User: The target is a 4'-phosphopantetheinyl transferase superfamily protein from Cyclobacteriaceae: MKSFIGTDIESIERFQRLWTKKPHLLEKLFFSSELEKAKSSNHSAKHLTGLWCAKEAVLKAFAPVLELEVTLIEITKNPKGYPEAIIHHSEISSINYHLSISISHTGEMATATALVQILR
The starting binder is a nanobody: QVQLVESGGGLVQAGGSLRLSCAASGINILYYDMAWYRQDPGKQRALVARIDRFEDTTYDDSVKGRFTISRDNAKNTVHLQMNSLKPEDTAVYYCNAGRKFRKLDYWGQGTQVTVSS

Predicted complex (target, then binder):
């Protein structure tokens, strides 16, 4: 079994500016499901920054195994509220893996960590 | 294969303008930070202007107010509008595409800008 880790950190203020000034760019970078959840949250920019960090963390963790882009990685939540991802790549079903994601925020920054474990 | 092709360089009188263009193929610049660098003879490449994936821009102090970087993600192009050119702006200008976690950037071949007094 091999394990790979990715992490990312990002300013919430950056996504506040994007939310306000560049919604069309956000529509290109995020899934509609992700944007809808952010719109319904108490702090849309904080929520999106966390999702962005999660996408980047997953992308980095998968890099040794499968080349991805953020537009192929949809961040979701399971019923218990933990973050998960749907990987929209044709080859993902041929890979036996387990993915764990954690997202944290301060008042100014968001960060995420992703762990990919390649199974037999 | 990734290719960055610069155009728009040339000879211009001081006080004049040029518009540099960089056409990318083999990558989608939506995912990349894009930049223009310059190289003087015998020196390393120096950042002139940068526009990241979120369209935030950074400029070298010597070009602020005179140069403008822009990107068109739909056309996969980046531009550098160079106004009020000075002889010290004479250099080879390179287009660059990079990402935060990757060591290997992509570079164009460069385009010569020459500003005569």
């Amino acid at each position: 079994m091999k394990s790979f880790i990715g992490t990312d950190i990002e300013s919430i203020e950056r996504f506040q500016r994007l939310w306000t000034k560049k919604p069309h760019l956000l529509e290109k970078l995020f899934f509609s499901s992700e944007l809808e959840k952010a719109k319904s949250s108490n702090h849309s920019a904080k929520h999106l920054t966390g999702l962005w960090c999660a996408k980047e963390a997953v992308l980095k963790a998968f890099a040794p195994v499968l080349e991805l882009e953020v537009t192929l990685i949809e961040i979701t939540k399971n019923p218990k509220g933990y973050p998960e991802a749907i990987i929209h790549h044709s080859e993902i079903s041929s890979i036996n893996y387990h993915l764990s994601i954690s997202i944290s925020h301060t008042g100014e920054m968001a960060t995420a960590t992703a762990l990919v474990q390649i199974l037999r | 294969q990734v290719q960055l092709v610069e155009s728009g360089g040339g000879l211009v009188q001081a006080g004049g303008s040029l518009r540099l263009s960089c056409a990318a193929s083999g990558i989608n610049i939506l995912y990349y930070d894009m930049a223009w660098y310059r190289q003087d003879p015998g020196k390393q490449r120096a950042l002139v202007a940068r526009i990241d994936r979120f369209e935030d821009t950074t400029y070298d102090d010597s070009v602020k107010g005179r140069f403008t970087i822009s990107r068109d993600n739909a056309k996969n192009t980046v531009h550098l509008q160079m106004n009020s050119l000075k002889p010290e702006d004479t250099a080879v200008y390179y287009c660059n595409a990079g990402r935060k976690f990757r060591k290997l950037d992509y570079w164009g071949q460069g385009t010569q800008v020459t500003v005569s007094s």
Where do they meet?

Advisor: On a mostly helical surface of the target, where hydrophobic residues such as Phe15, Leu18, Trp52 and Leu59 lie among charged ones, including Arg14, Arg17, Glu56 and Glu69. All three binder CDRs take part, and numbering is sequential along each chain. Every structure and change in binding here is computed, not measured.

User: How does Y31K+E55Y+K100Y change affinity for the target?

Advisor: It probably lowers it sharply. In the parent, the best design so far, Tyr31 in CDR1 rests against target Glu69, Val70 and Thr71, hydrogen bonding to the last. Binder Glu55 and Lys100 form salt bridges with target Lys22 and Asp8. The variant has no reliable modelled pose, so the responsible substitution is unclear.

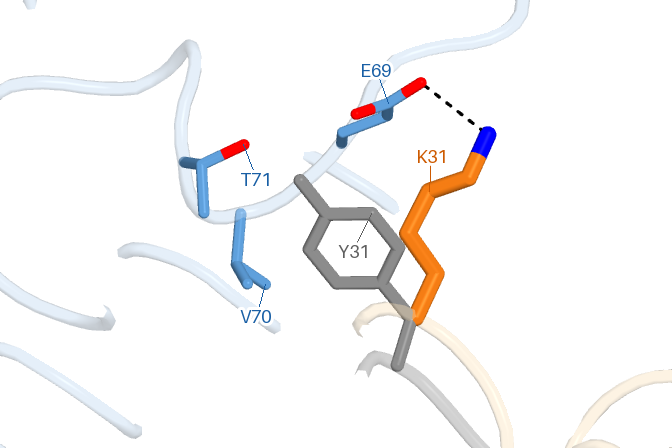
Y31K beside target Glu69, Val70 and Thr71, with the old side chain gray, the new one orange and target residues blue. The close-ups each come from a single predicted structure, whose polar contacts are dashed; the text goes by what most predictions agree on, which may be fewer bonds.

User: How does D52Y+F54V+E55L look for binding?

Advisor: Very poor; predicted binding deteriorates badly, and no dependable pose emerges. In the parent's CDR2, Phe54 nestles among target Arg14, Phe15, Leu18, Leu29 and Trp52, while Asp52 and Glu55 pair with target Arg14 and Lys22. Shrinking the ring and removing both charges may strip away too much at once.

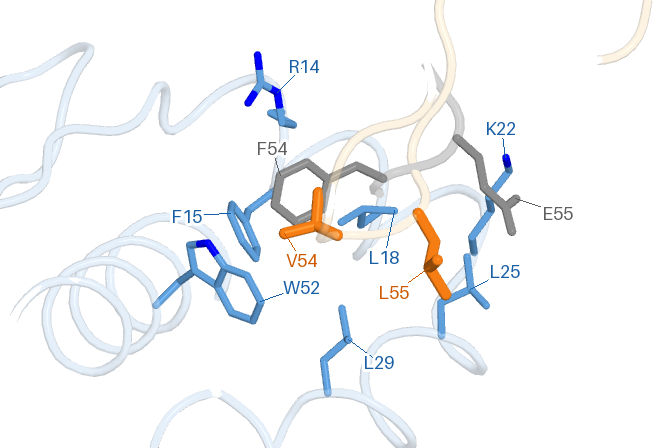
F54V and E55L with target Arg14, Phe15, Leu18, Lys22, Leu25, Leu29 and Trp52.

User: Would you keep the D52Y variant or drop it?

Advisor: Drop it; predicted binding suffers greatly. This substitution removes the acid that pairs with target Arg14, and alone it leaves the binder without a credible pose. The bulky ring may not fit there, though this variant cannot separate size from charge.

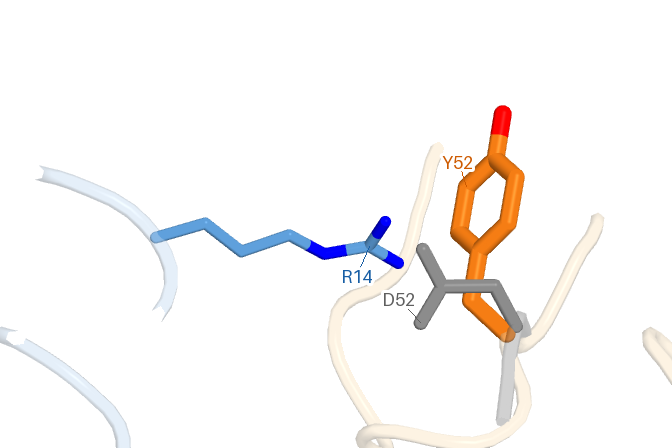
D52Y beside target Arg14.

User: Does Y31E+R53E+K100E show enhanced affinity over the parent?

Advisor: No, predicted affinity is much diminished. Binder Glu31 hydrogen bonds to target Val70 and Thr71 but sits near the negative Glu69. Binder Glu53 touches target Trp52, yet faces target Glu56, previously Arg53's salt-bridge partner. The binder's bridges from residue 100 to Asp8 and from Arg99 to Glu69 also vanish. Repulsion between acids is a likely cause.

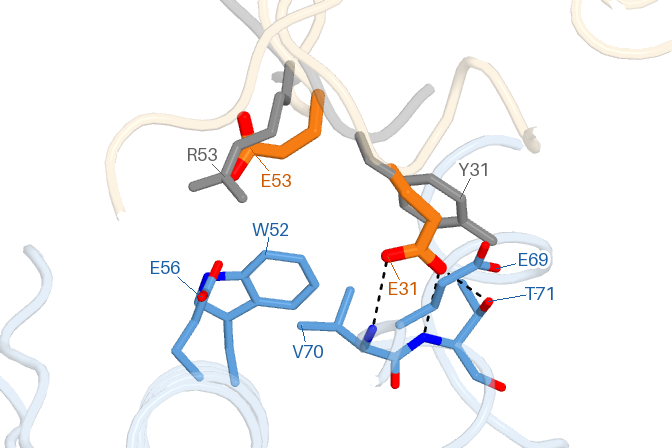
Y31E and R53E with target Trp52, Glu56, Glu69, Val70 and Thr71.

User: Tell me whether Y31K+D52N+R102D affects how the binder binds the target.

Advisor: It seems to: modelled binding weakens drastically. The binder gives up the Tyr31 ring and Asp52's charge, and an acid replaces Arg102 in CDR3, which only grazes target Glu67. With no trustworthy pose, these effects cannot be untangled.

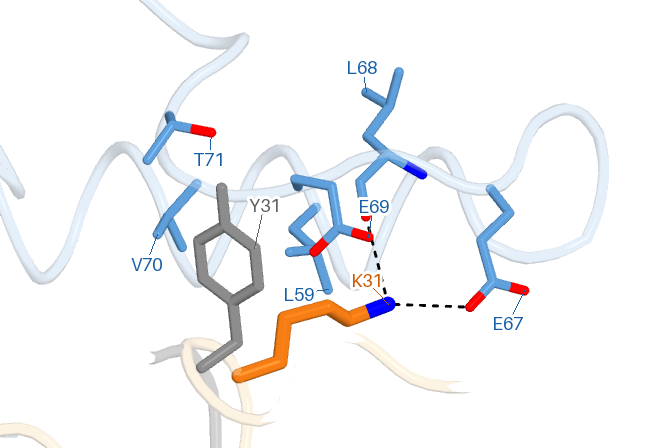
Y31K with target Leu59 and the stretch from Glu67 to Thr71.

User: Is binding impaired by D56V?

Advisor: Yes, the prediction is severe impairment. Asp56 in CDR2 forms salt bridges with target Arg14 and Arg17, whereas valine merely brushes Arg14. As the only substitution, it suggests that this arginine pair needs a negative partner.

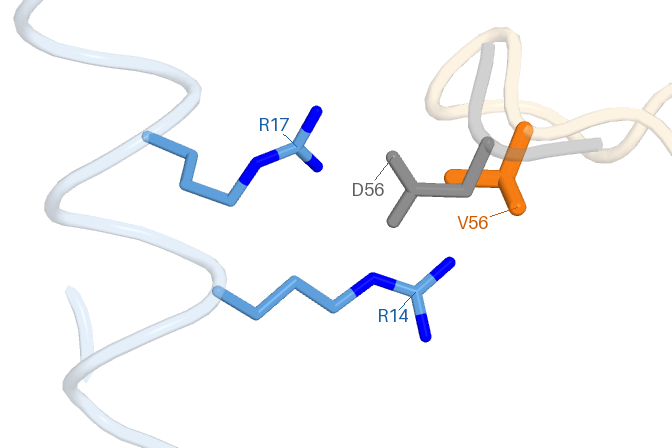
D56V beside target Arg14 and Arg17.

User: How does D56S+R99Y+K100T change affinity?

Advisor: It probably lowers it a great deal. Binder Ser56 and Thr100 make no lasting contact, forfeiting the bridges to target Arg14, Arg17 and Asp8. In CDR3, Tyr99 leans on target Leu59 in place of Arg99's pairing with Glu69. That packing apparently cannot make up for the lost charge pairs.

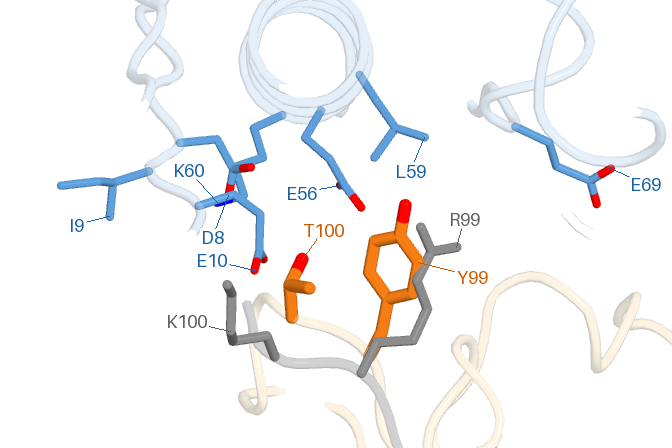
R99Y and K100T with target residues including Asp8, Leu59 and Glu69.

User: How does L30P+Y31M+R53W look for binding?

Advisor: Poor; computed binding falls steeply, with no convincing pose. The parent's Leu30 lies against target Lys28 and Leu29, Tyr31 against the Glu69 to Thr71 stretch, and Arg53 pairs with target Glu56. Proline could distort CDR1, and tryptophan cannot form that salt bridge, but neither is tested alone.

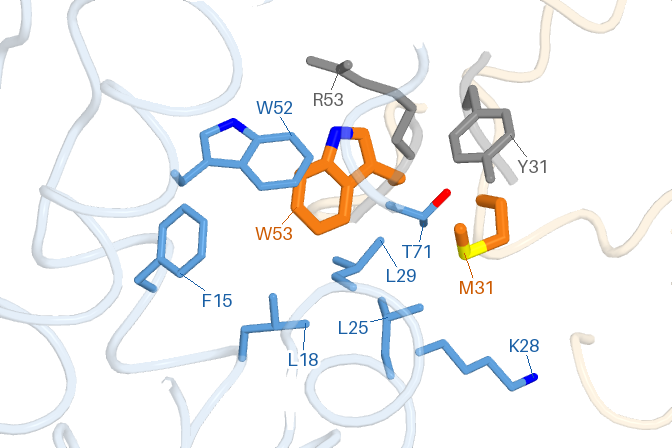
R53W and Y31M with target residues including Leu29, Trp52 and Thr71.

User: Would you keep Y31H or drop it?

Advisor: Keep it; predicted binding improves, so this becomes the parent. Binder His31 still rests on target Glu69 and Thr71, though tyrosine's contact with Val70 and hydrogen bond to Thr71 are absent in this model. A smaller polar ring may suit the spot, but the contacts alone don't explain the gain.

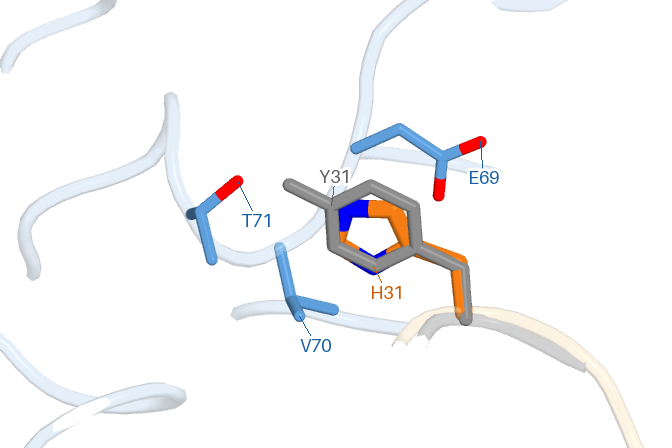
Y31H beside target Glu69, Val70 and Thr71.

User: Does D52N+G98L+R102Y show enhanced affinity over that parent?

Advisor: Yes, modelled affinity is enhanced, and all three substitutions carry forward. In the His31 parent, binder Arg102 bridges to target Glu67 and Glu69. Tyr102 instead lies against Leu59 and Glu67 and hydrogen bonds to the Leu68 backbone, plausibly using both its ring and its hydroxyl. Binder residue 98 makes no stable contact before or after. Asn52 only skims target Arg14, so that salt bridge is dispensable here, hinting that bulk is the trouble with D52Y. No single substitution can take the credit.

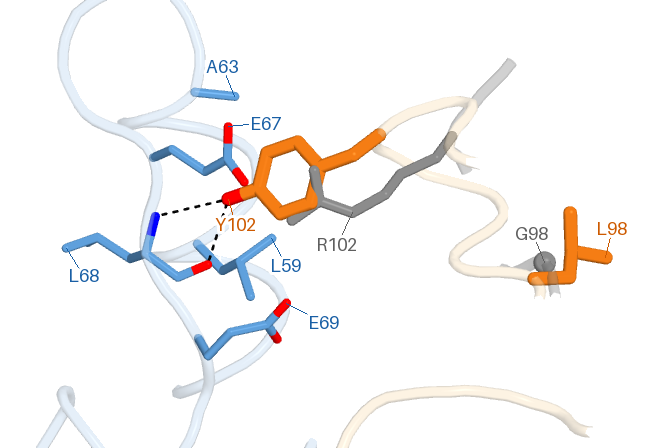
R102Y and G98L with target Leu59, Ala63, Glu67, Leu68 and Glu69.

User: Tell me whether D56G+F101P+Y102W affects binding.

Advisor: It seems to: predicted binding becomes far weaker. Binder Gly56 abandons target Arg14 and Arg17. In CDR3, Phe101 covers target Leu59, Lys60 and Ala63, but proline reaches only Lys60. Trp102 sits on Leu59 and Ala63 without the hydrogen bond to Leu68. Given D56V, losing the acid could account for much of this.

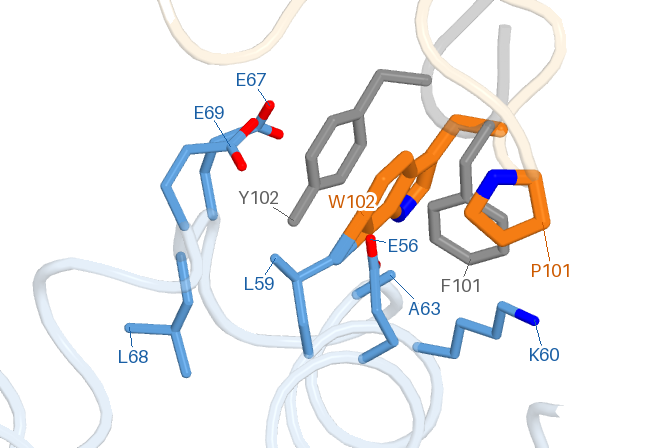
Y102W and F101P with target residues including Leu59, Lys60, Ala63 and Leu68.

User: Is binding impaired by F54L+F101Y+Y102Q?

Advisor: Yes, heavily, according to the prediction. Binder Leu54 keeps target Phe15, Leu18 and Trp52 but loses Arg14. Tyr101 trades contact with target Ala63 for packing and a hydrogen bond with target Glu56, while Gln102 hardly engages its neighbours. Even with a new bridge from binder Arg99 to target Glu67, losing two rings may cost too much packing.

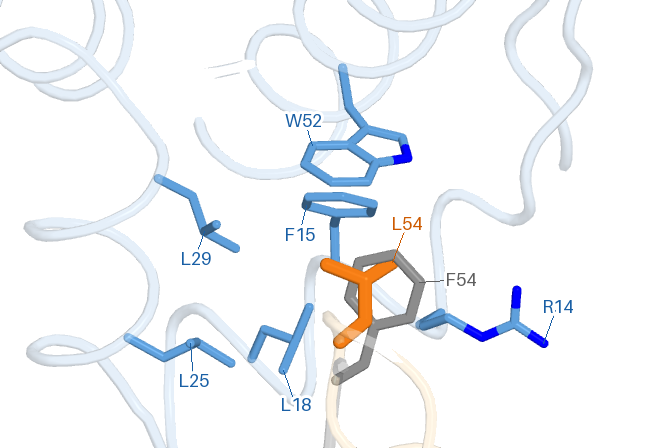
F54L with target Arg14, Phe15, Leu18, Leu25, Leu29 and Trp52.

User: How does M34L change affinity?

Advisor: It probably leaves it about unchanged. Neither methionine nor leucine at this CDR1 position holds a contact with the target, so a neutral hydrophobic swap makes sense. The parent keeps Met34.

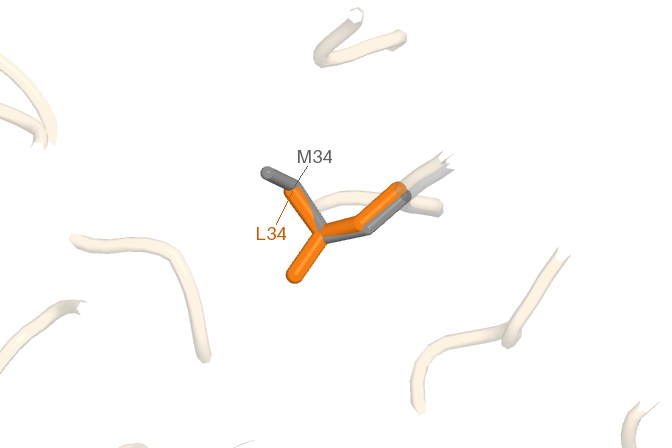
M34L, with no target residue near enough to be drawn.

User: How does R99S+F101I+Y102G look for binding?

Advisor: Poor; a large loss of binding is expected. None of the new CDR3 residues stays in contact, so the bridge to target Glu69, the packing around Leu59 and the hydrogen bond to Leu68 all go. Binder Lys100 and Lys103 pick up target Glu69 and Glu67, but those charge pairs appear to be poor replacements.

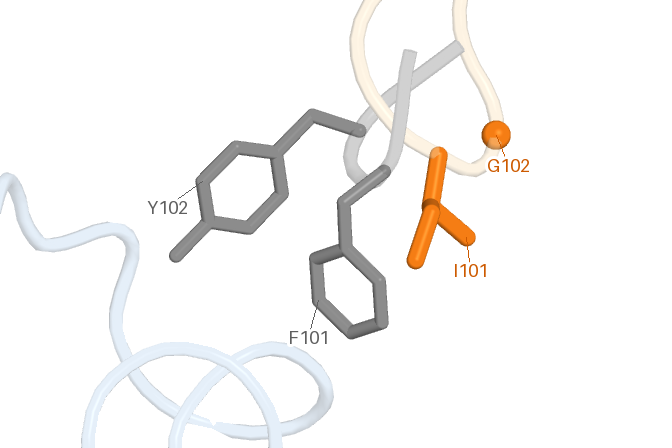
Y102G and F101I, with the old binder laid onto the new pose and no target residue near enough to be drawn.

User: Would you keep L30F+N52S+E55P or drop it?

Advisor: Drop it; modelled binding suffers badly, and the pose is unresolved. Binder Leu30, which touches target Lys28 and Leu29, grows bulkier, and Asn52 shrinks beside target Arg14. Binder Glu55, which lies along target Lys22 and Leu25, loses its charge to a proline that could also strain CDR2. Any of these might contribute.

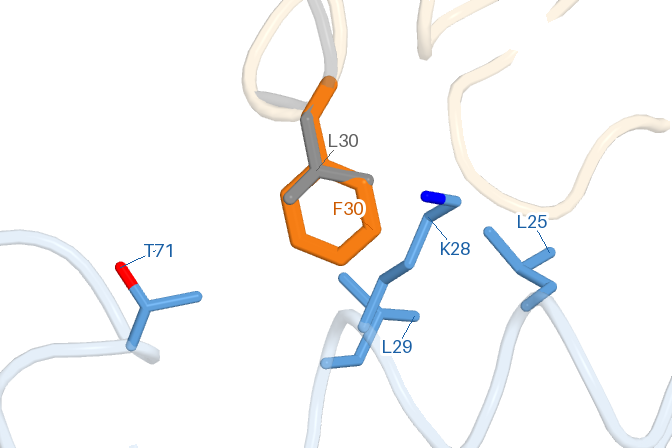
L30F with target Leu25, Lys28, Leu29 and Thr71, the variant laid onto the earlier design's pose.

User: Does Y32F+D56E+D105N show enhanced affinity over the parent?

Advisor: Yes, predicted affinity is enhanced, and all three are kept. The binder's new Glu56 preserves the salt bridges to target Arg14 and Arg17, perhaps reaching them more comfortably with its longer side chain. Binder positions 32 in CDR1 and 105 in CDR3 have no persistent target contact either way. The partners are unchanged, so the source of the gain is uncertain.

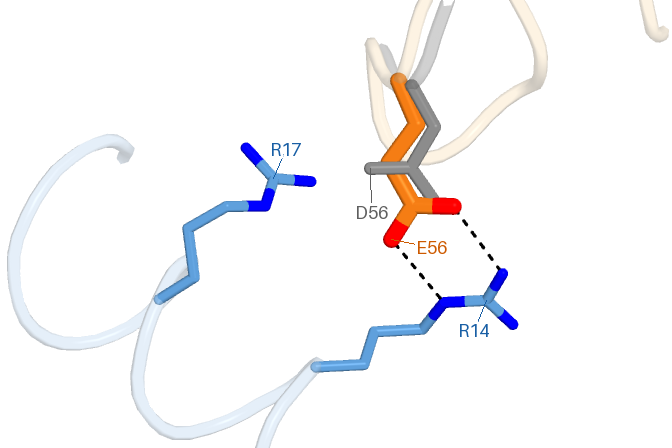
D56E beside target Arg14 and Arg17.

User: Which design is best overall?

Advisor: That last variant, which carries Y31H+Y32F+D52N+D56E+G98L+R102Y+D105N. It has a confidently modelled interface and is predicted to bind far better than the start.
Its sequence is: QVQLVESGGGLVQAGGSLRLSCAASGINILHFDMAWYRQDPGKQRALVARINRFEETTYDDSVKGRFTISRDNAKNTVHLQMNSLKPEDTAVYYCNALRKFYKLNYWGQGTQVTVSS

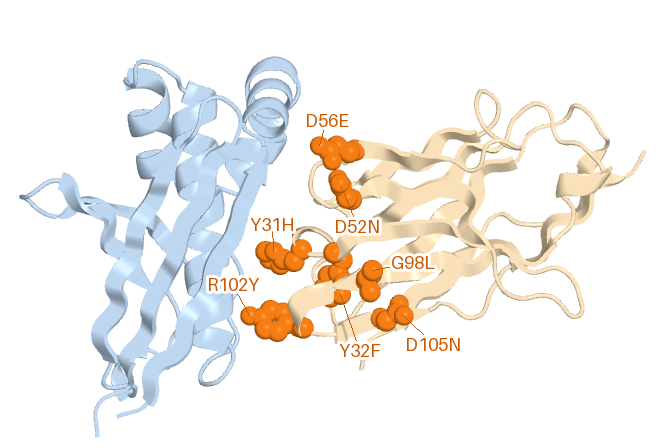
The whole final complex, target pale blue and binder pale orange, with side chains that differ from the start as orange spheres.

User: What does this target want from a binder?

Advisor: The predictions favor matched charges around aromatic packing. The clearest need is an acid at binder position 56, facing target Arg14 and Arg17. The best design also pairs binder Glu55 with target Lys22, Arg53 with target Glu56, and Arg99 with target Glu69.

For packing, they favor binder Phe54 against target Phe15, Leu18 and Trp52, with Phe101 and Tyr102 around target Leu59 and the tyrosine hydrogen bonding to the Leu68 backbone. In CDR1, Leu30 stays against target Lys28 and Leu29, and histidine is preferred to tyrosine at 31, beside target Glu69 and Thr71.

They argue against an uncharged residue at binder position 56 or a bulky ring at 52. With less certainty, since these substitutions come only in groups, they also disfavor acids at 31 and 53, prolines in the contact loops, and smaller side chains replacing the rings at 54, 101 and 102.